# Side-chain substitutions in a minibinder against a HigA antidote protein

The target is a HigA family addiction module antidote protein from a Chloroflexota bacterium, possibly a single domain of it: MATKQQIETDALIPPGEHLREELEARGLTQKELARRMGRPPQVVSEICRGKREITADIALDLERALETPAYIWMNLESQYQLRLARQRRQLSATG

The starting design is a 92-residue minibinder: SIFKEIFKAVKSRNEEELEKLFEKIDKRPASSILFLLAQQLLNKIKNDKELAEFFFKVLERFLKKKKKRSKLQKKLIKALEEIFEKIIEMNS

The predicted pose of the binder on its target:
Amino acid sequence: MATKQQIETDALIPPGEHLREELEARGLTQKELARRMGRPPQVVSEICRGKREITADIALDLERALETPAYIWMNLESQYQLRLARQRRQLSATG
Amino acid sequence: SIFKEIFKAVKSRNEEELEKLFEKIDKRPASSILFLLAQQLLNKIKNDKELAEFFFKVLERFLKKKKKRSKLQKKLIKALEEIFEKIIEMNS
Repeated sequence: MATKQQIETDALIPPGEHLREELEARGLTQKELARRMGRPPQVVSEICRGKREITADIALDLERALETPAYIWMNLESQYQLRLARQRRQLSATG
Repeated sequence: SIFKEIFKAVKSRNEEELEKLFEKIDKRPASSILFLLAQQLLNKIKNDKELAEFFFKVLERFLKKKKKRSKLQKKLIKALEEIFEKIIEMNS
């Protein structure tokens, strides 16, 4: 029987972990990324620390700066938010 | 698109082409792309236990070739293993 429900991991991986990994792989500092994005360095540091969501506008700036499609960042953020919400709801249920 | 190429290689059981595609993706700075594509592919074939087993076998072999894995890469591999295990349970 075919199911349309997405099968997901329970892991909570903030998009900032993905961003830090990409910066490390490129040898790029957060300050230099912020410069490429036209954003204050605090915006990048907050994303890397999980204190700021990746908005569509930020995702487009990341695409320009890193050439990683904005769609990738939006998917990482939306998956994280959905998993976080599901995990919170599961903590209030016995299962 | 690269996703369509991956899906085609999986359907034809072409290990060599699939590994070539993994290497192409892995040369990019972002391991996040491989994770998202693998998750998407596993979900597309979730009702076909044999295809899922083939894909995950080749993926796992590719990832094991890397002796040094980052903390994030370890988390992503574990996440893909969890998805695969759920697919196997669903089809048992």

The site combines an extended stretch near the target's N-terminus, including I7, T9 and D10, with two helical patches. One carries E17, H18 and E21, and the other the hydrophobic I72 and L76. The binder's helix 3 runs from target H18 across the hydrophobic patch to I7, while its helix 5 reaches from target E21 to the N-terminal stretch.

Every structure here is a model, and every gain, loss or preservation of binding is computed rather than measured. Each mutant is compared with the parent sequence, meaning the best design up to that point. Substitutions always refer to the binder.

## A79N/K86I/I87M

A79N/K86I/I87M is predicted to impair binding. In helix 5, binder K86 forms a salt bridge with target D10 and a hydrogen bond to the E8 backbone. Isoleucine can do neither and keeps only the contact with target I7. Binder N79 still rests on target T9, and M87 stays at the fringe, but binder E82 loses its hydrogen bonds to T9 and D10. The loss of this polar network is a plausible cause, and the parent sequence is kept.

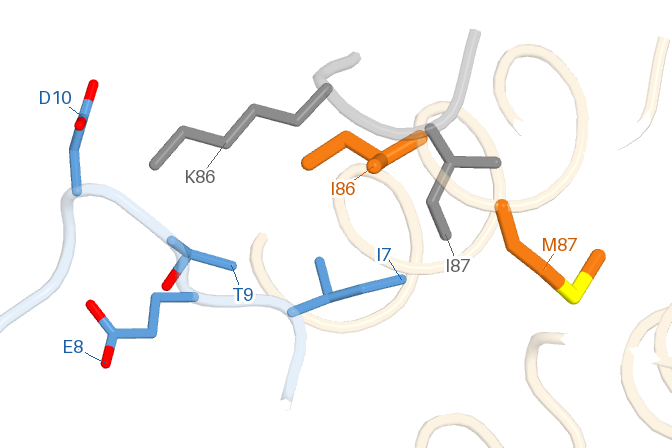
K86I and I87M near target I7, E8, T9 and D10, with old side chains in gray, new ones in orange and target residues in blue. Only one of the repeated predictions is pictured each time, with dashes for its possible hydrogen bonds; the text counts only contacts that most of the models share.

## L36V/L37N/N47G

Predicted binding is improved by L36V/L37N/N47G. In helix 3, V36 keeps the leucine's contacts with target I72 and L76 and adds N75. Binder N37 brushes target Y71 and I72, where leucine had no lasting contact, and G47 gives up a marginal loop contact with T3. Binder F35 also comes to rest on target L76. The shorter valine may let the helix settle against the hydrophobic patch, although no substitution is tested alone. This mutant becomes the parent sequence.

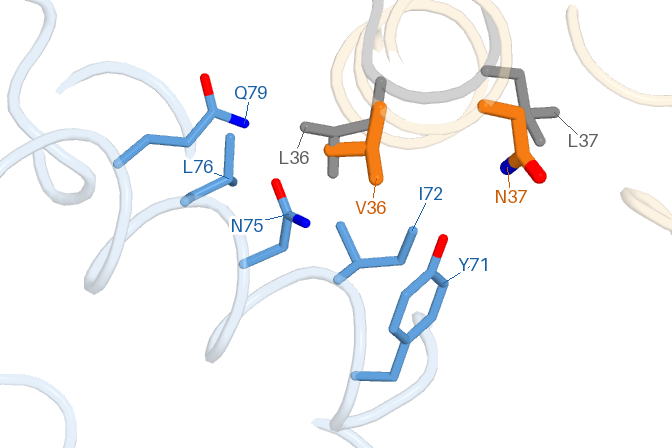
L36V and L37N facing target Y71, I72, N75 and L76.

## P29W/Q73N/K86L

P29W/Q73N/K86L is expected to hurt binding severely. The loop proline lies against target A25 and R26, whereas the bulky tryptophan lies against T68. Binder N73 drops a faint contact with target E21. L86, like the earlier isoleucine, touches target I7 but loses the bonds to E8 and D10, which again suggests that a hydrocarbon side chain is not enough here.

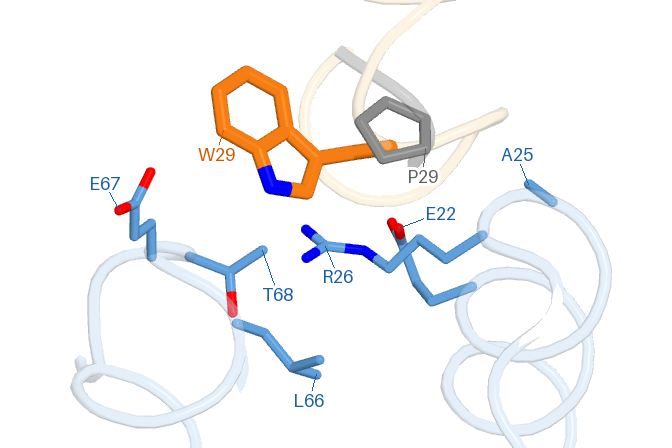
P29W among target A25, R26 and T68.

## S31K/K75N/E82K

With S31K/K75N/E82K, predicted binding is sharply reduced. The model cannot place this mutant reliably, so only the old contacts can guide us. Binder S31 only grazes target E21, but K75 pairs with target E17, and E82 hydrogen-bonds to T9 and the D10 backbone. Lysine at 82 might look attractive beside the acidic D10, yet it cannot accept hydrogen bonds as a carboxylate does.

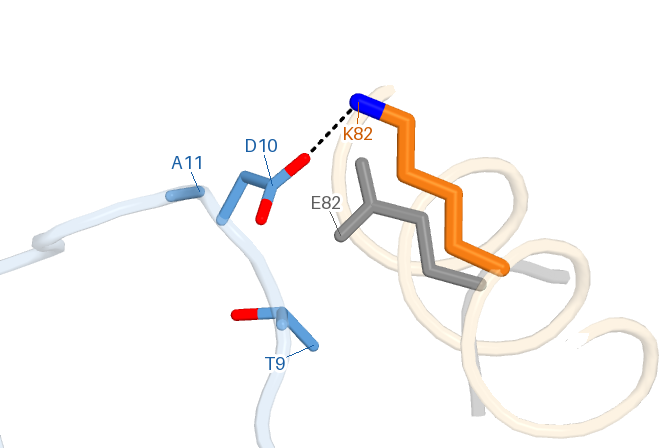
E82K beside target T9, D10 and A11.

## Q39T/L72K/E82S

Q39T/L72K/E82S is predicted to be highly damaging, and its position on the target is uncertain. In the parent sequence, binder Q39 hydrogen-bonds to target Q79, and binder L72 lies across E17, H18 and E21. Threonine and serine may be too short to reach the partners of Q39 and E82. Lysine at 72 offers a complementary charge but gives up leucine's branched nonpolar surface.

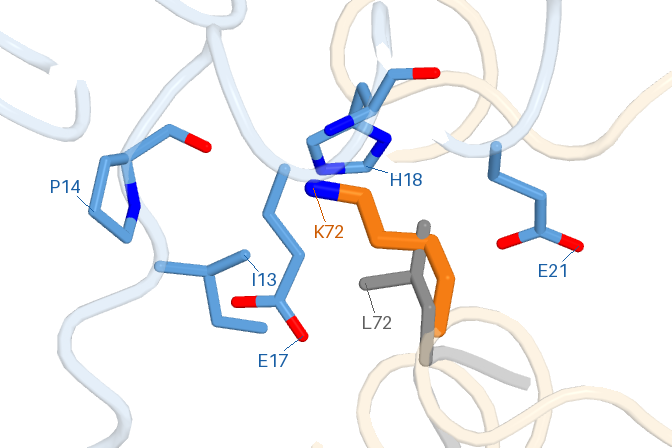
L72K, overlaid on the parent's pose, near target E17, H18 and E21.

## F35Y/K46L/M90R

F35Y/K46L/M90R is predicted to diminish binding greatly, leaving no dependable model of the complex. Binder F35 normally touches target L76, and M90 touches I7. The loop residue K46 also touches I7 and hydrogen-bonds to the target backbone at T3 and Q5. Leucine cannot donate those bonds, and arginine puts a charge beside a hydrophobic residue. Either could contribute, and the tyrosine's effect cannot be separated from theirs.

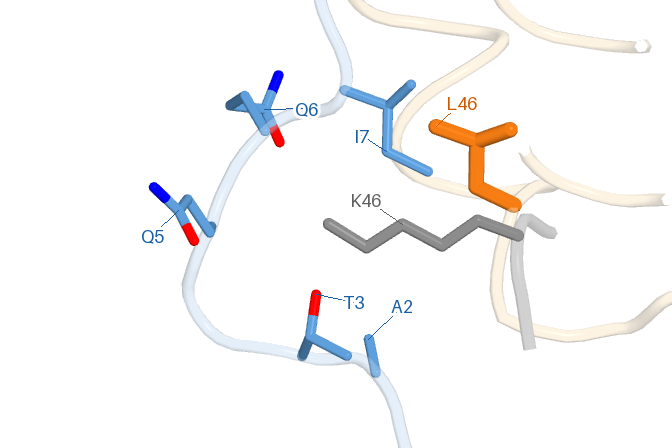
K46L, overlaid on the parent's pose, near target T3, Q5 and I7.

## N43E/L76D/A79Q

For N43E/L76D/A79Q, predicted binding falls steeply and no trustworthy pose emerges. Binder N43, in helix 3, lies against target Q6 and I7 and hydrogen-bonds to the I7 backbone. Binder L76 covers target H18, and A79 sits against T9. The mutant adds negative charges opposite an already acidic site and lengthens the side chain at 79, so repulsion and crowding are both possible explanations.

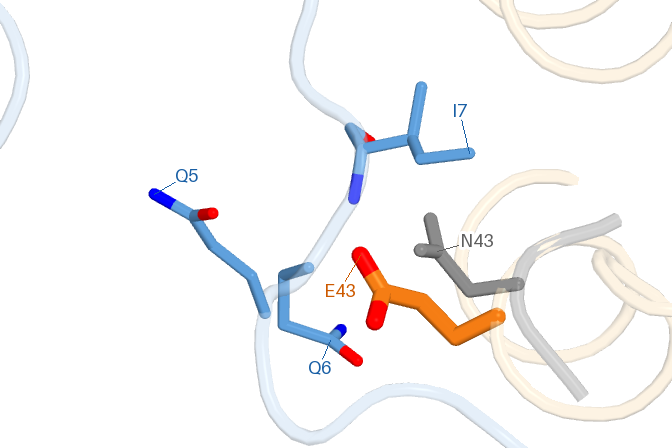
N43E, overlaid on the parent's pose, beside target Q5, Q6 and I7.

## S31K/I33Y/N43W

S31K/I33Y/N43W is predicted to impair binding strongly. All three substitutions enlarge side chains in helix 3, yet contact shrinks. Binder K31 finds no stable partner, and Y33 keeps target P69 and I72 but loses T68. W43 touches target I7 without the asparagine's backbone hydrogen bond or its contact with Q6. Binder V36 also loses target N75, suggesting that the extra bulk disturbs the seating of the helix.

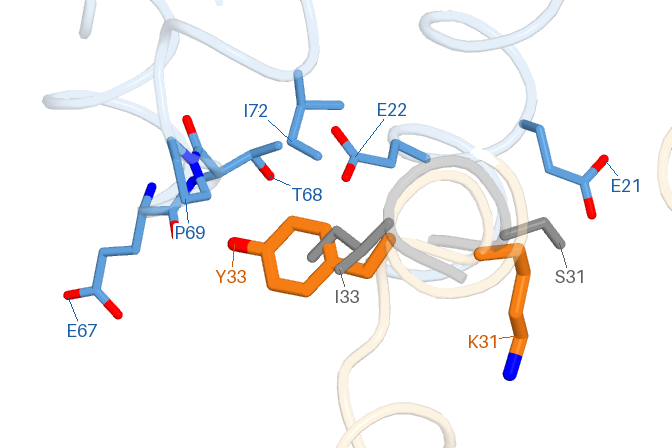
I33Y and S31K near target E21, T68, P69 and I72.

## A79V/E82K/M90H

A large loss of binding is predicted for A79V/E82K/M90H, and the model gives no clear arrangement of the two proteins. All three positions lie on helix 5 and face the target's N-terminal stretch. Valine adds branching where alanine meets target T9, lysine again removes the carboxylate that bonds to T9 and D10, and histidine offers I7 a more polar partner than methionine. Their separate effects remain unknown.

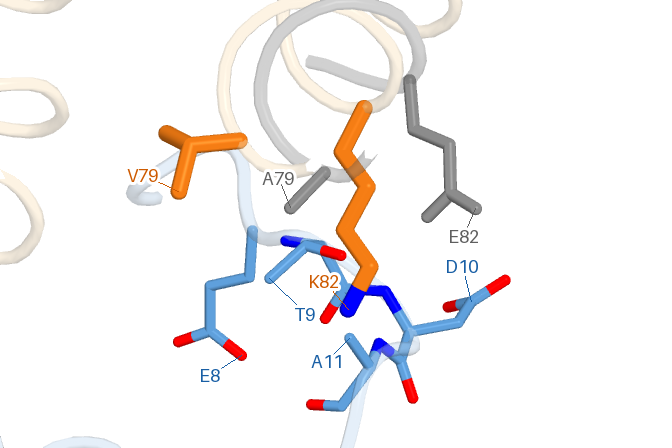
E82K and A79V, overlaid on the parent's pose, near target T9 and D10.

## Q40N/K46F/L76S

Q40N/K46F/L76S is expected to hurt binding badly, and the mutant cannot be positioned with any certainty. Binder Q40 has only glancing contacts with target Y71 and N75, so the other substitutions are likelier causes. Phenylalanine at 46 has no donor for the target backbone, and serine at 76 offers little surface to cover target H18.

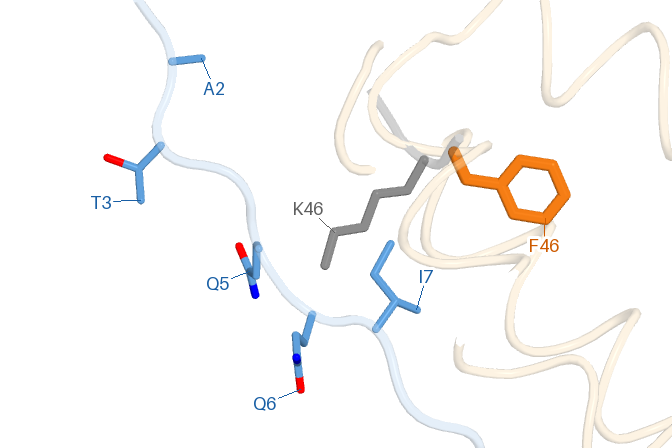
K46F near target T3, Q5 and I7.

## K46S/L72F/K86N

Predicted binding is greatly reduced in K46S/L72F/K86N, for which the modelled pose is unreliable. Both binder lysines normally lay their long chains against target I7 and hydrogen-bond to the nearby backbone. Serine and asparagine are polar but probably too short to do both jobs. What the larger ring at 72 does near target H18 cannot be read from this mutant.

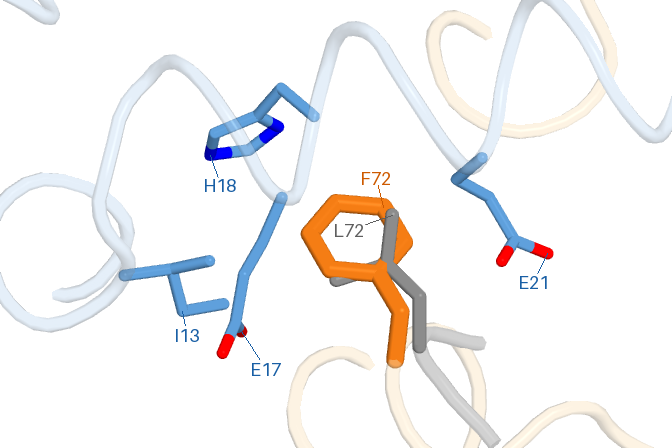
L72F near target I13, E17, H18 and E21.

## Q39M/K75R/A79D

Q39M/K75R/A79D is predicted to be damaging. Binder R75 preserves the salt bridge with target E17 and adds a contact with I13. However, M39 loses the hydrogen bond to target Q79. Binder D79 still touches target T9, but its neighbour E82 no longer hydrogen-bonds to that residue, and binder F35 leaves target L76. These losses may outweigh anything the arginine offers.

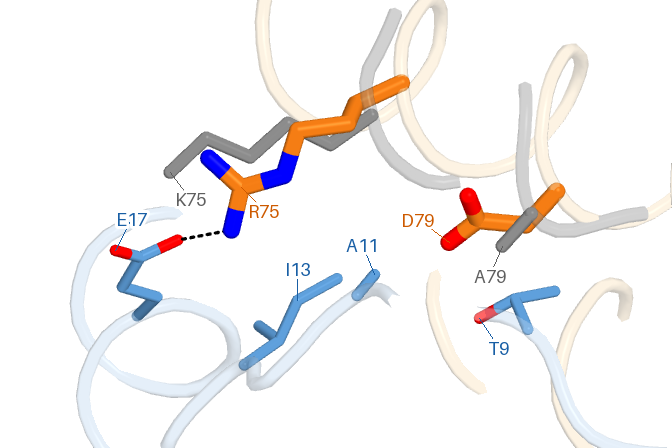
K75R and A79D near target T9, I13 and E17.

## A30Q/I33A/E82Q

A30Q/I33A/E82Q is predicted to diminish binding. Locally, Q82 looks favorable: it removes the like-charge pairing with target D10, keeps the glutamate's hydrogen bonds and adds one to D10. Meanwhile, loop residue 30 shifts from target E22 to T68, and binder A33 loses T68 and P69, keeping only I72. Reduced packing at 33 is a reasonable suspect, so the result does not establish that glutamine is unsuitable at 82.

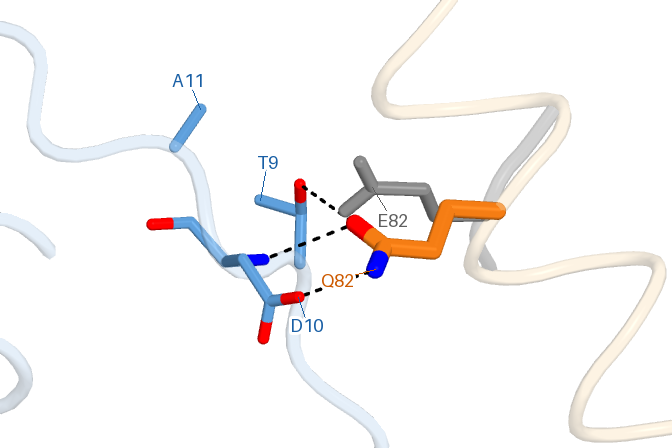
E82Q beside target T9, D10 and A11.

## S32Y/Q39A/K46N

S32Y/Q39A/K46N is predicted to impair binding severely. Binder S32 touches only target H18, whereas the tyrosine also reaches T68, I72, W73 and L76 and hydrogen-bonds to T68. At the same time, A39 loses the bond to target Q79, and N46 loses the backbone bonds to T3 and Q5. Either those losses dominate or the ring fits poorly despite its many neighbours.

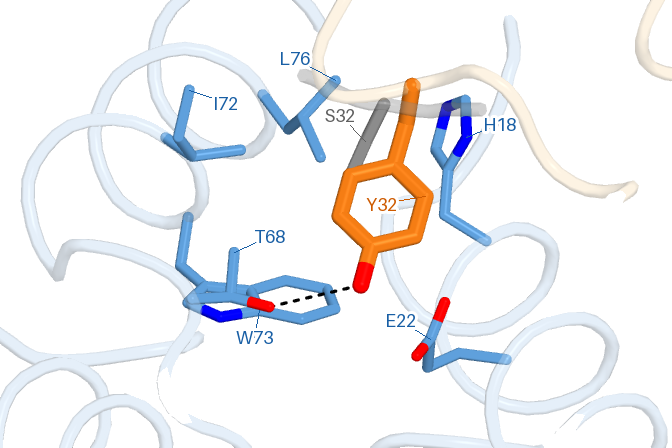
S32Y among target H18, T68, I72, W73 and L76.

## R28F/F35Y/I87V

R28F/F35Y/I87V is predicted to be advantageous. Binder F28, in helix 2, gives up the arginine's faint contact with target E67. Binder Y35 rests on target L76 and V87 on I7, just as their predecessors do, so the contacts do not explain the gain. The result does suggest that F35Y alone does not account for the loss seen in F35Y/K46L/M90R. This mutant is the new parent sequence.

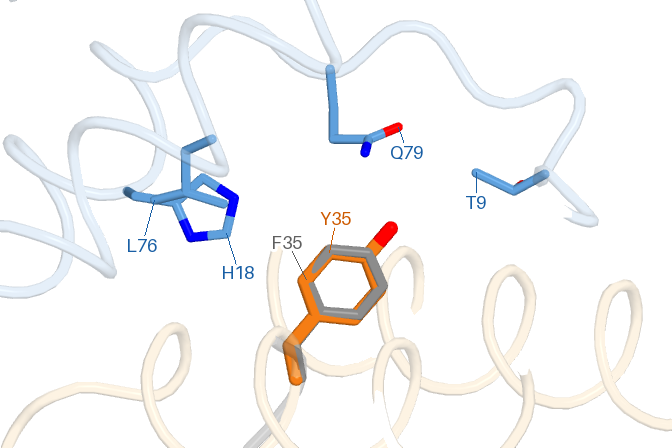
F35Y near target T9, H18, L76 and Q79.

## P29G/S32A/M90L

P29G/S32A/M90L is predicted to boost binding, although each substituted residue touches the target less. Binder G29 leaves target R26, A32 only skims H18, I72 and L76, and L90 keeps T3 but not I7. Elsewhere, binder S31 loses a hydrogen bond to target E21, while Y35 gains H18 and Q39 regains its bond to target Q79. Smaller residues at the start of helix 3 may let it seat better. All three substitutions are carried forward.

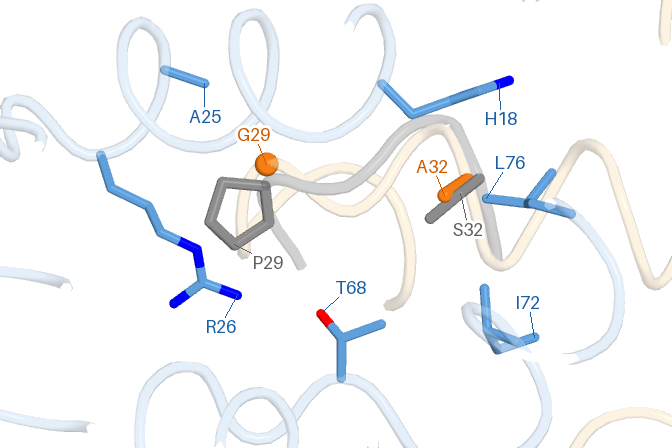
S32A and P29G near target H18, R26, I72 and L76.

## K46I/L72F/K75I

Predicted binding is reduced by K46I/L72F/K75I. Binder F72 touches the same target residues as leucine: I13, E17, H18 and E21. I46 keeps target I7 but loses the backbone bond to Q5, and I75 loses the salt bridge and all steady contact with E17. The missing lysine amines are the likelier explanation, and the parent sequence stands.

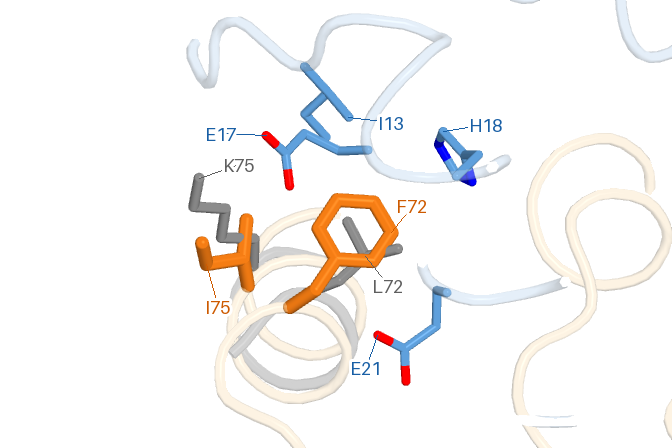
L72F and K75I near target I13, E17, H18 and E21.

## Q39V/L72M/A79R

Q39V/L72M/A79R is expected to hurt binding greatly. Binder V39 cannot hydrogen-bond to target Q79, M72 loses H18, and R79 only grazes T9 and A11. The losses spread: binder L76 leaves target H18, and binder N37 and E82 lose their bonds to Y71 and T9, respectively. A long arginine in alanine's place may push helix 5 away from the target.

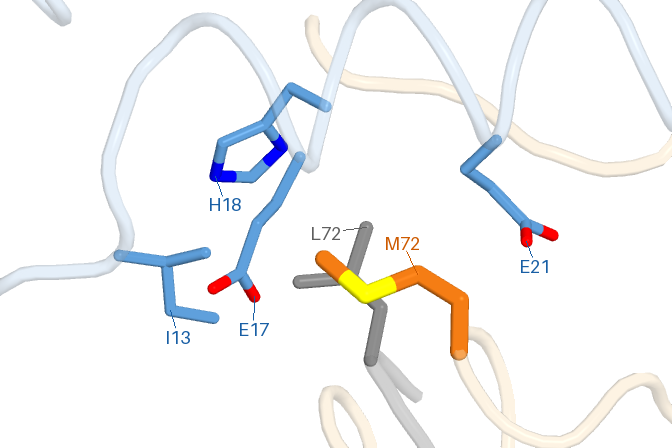
L72M near target I13, E17, H18 and E21.

## The resulting design

The best design overall carries R28F/P29G/S32A/F35Y/L36V/L37N/N47G/I87V/M90L. Its predicted binding is much better than that of the starting design, and its interface is modelled with confidence.

Its sequence is: SIFKEIFKAVKSRNEEELEKLFEKIDKFGASAILYVNAQQLLNKIKGDKELAEFFFKVLERFLKKKKKRSKLQKKLIKALEEIFEKVIELNS

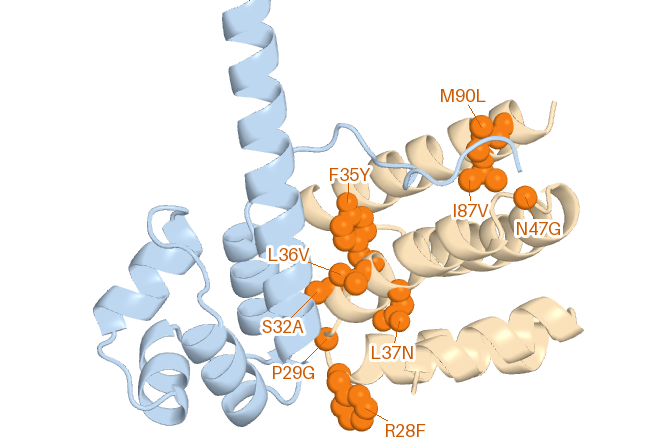
The whole final complex, with the target in pale blue, the binder in pale orange and side chains that differ from the start as orange spheres.

## What the predictions favor

Because substitutions are tested in groups, preferences at single positions are inferences. On helix 3, the predictions favor nonpolar packing from binder I33 and V36 around target I72, with Y35 against target H18 and L76. Small residues suit positions 29 and 32. Amides at binder 37, 39 and 43 supply hydrogen bonds to target Y71, Q79 and the I7 backbone, respectively.

On helix 5, they favor leucines at 72 and 76 over target H18, a positive charge at 75 for E17, and alanine at 79 against T9. Binder 82 appears to need a long side chain that can hydrogen-bond to target T9 and D10. Binder I83 and the lysines at 46 and 86 surround target I7, with the lysines also bonding to the nearby backbone, and a nonpolar residue suits position 90.

The changes to avoid are replacing those lysines with hydrophobic or short side chains, removing the amides at 39 and 43, enlarging A79, and making binder L76 small or polar. Every mutant containing one of these changes is predicted to bind less well than its parent sequence.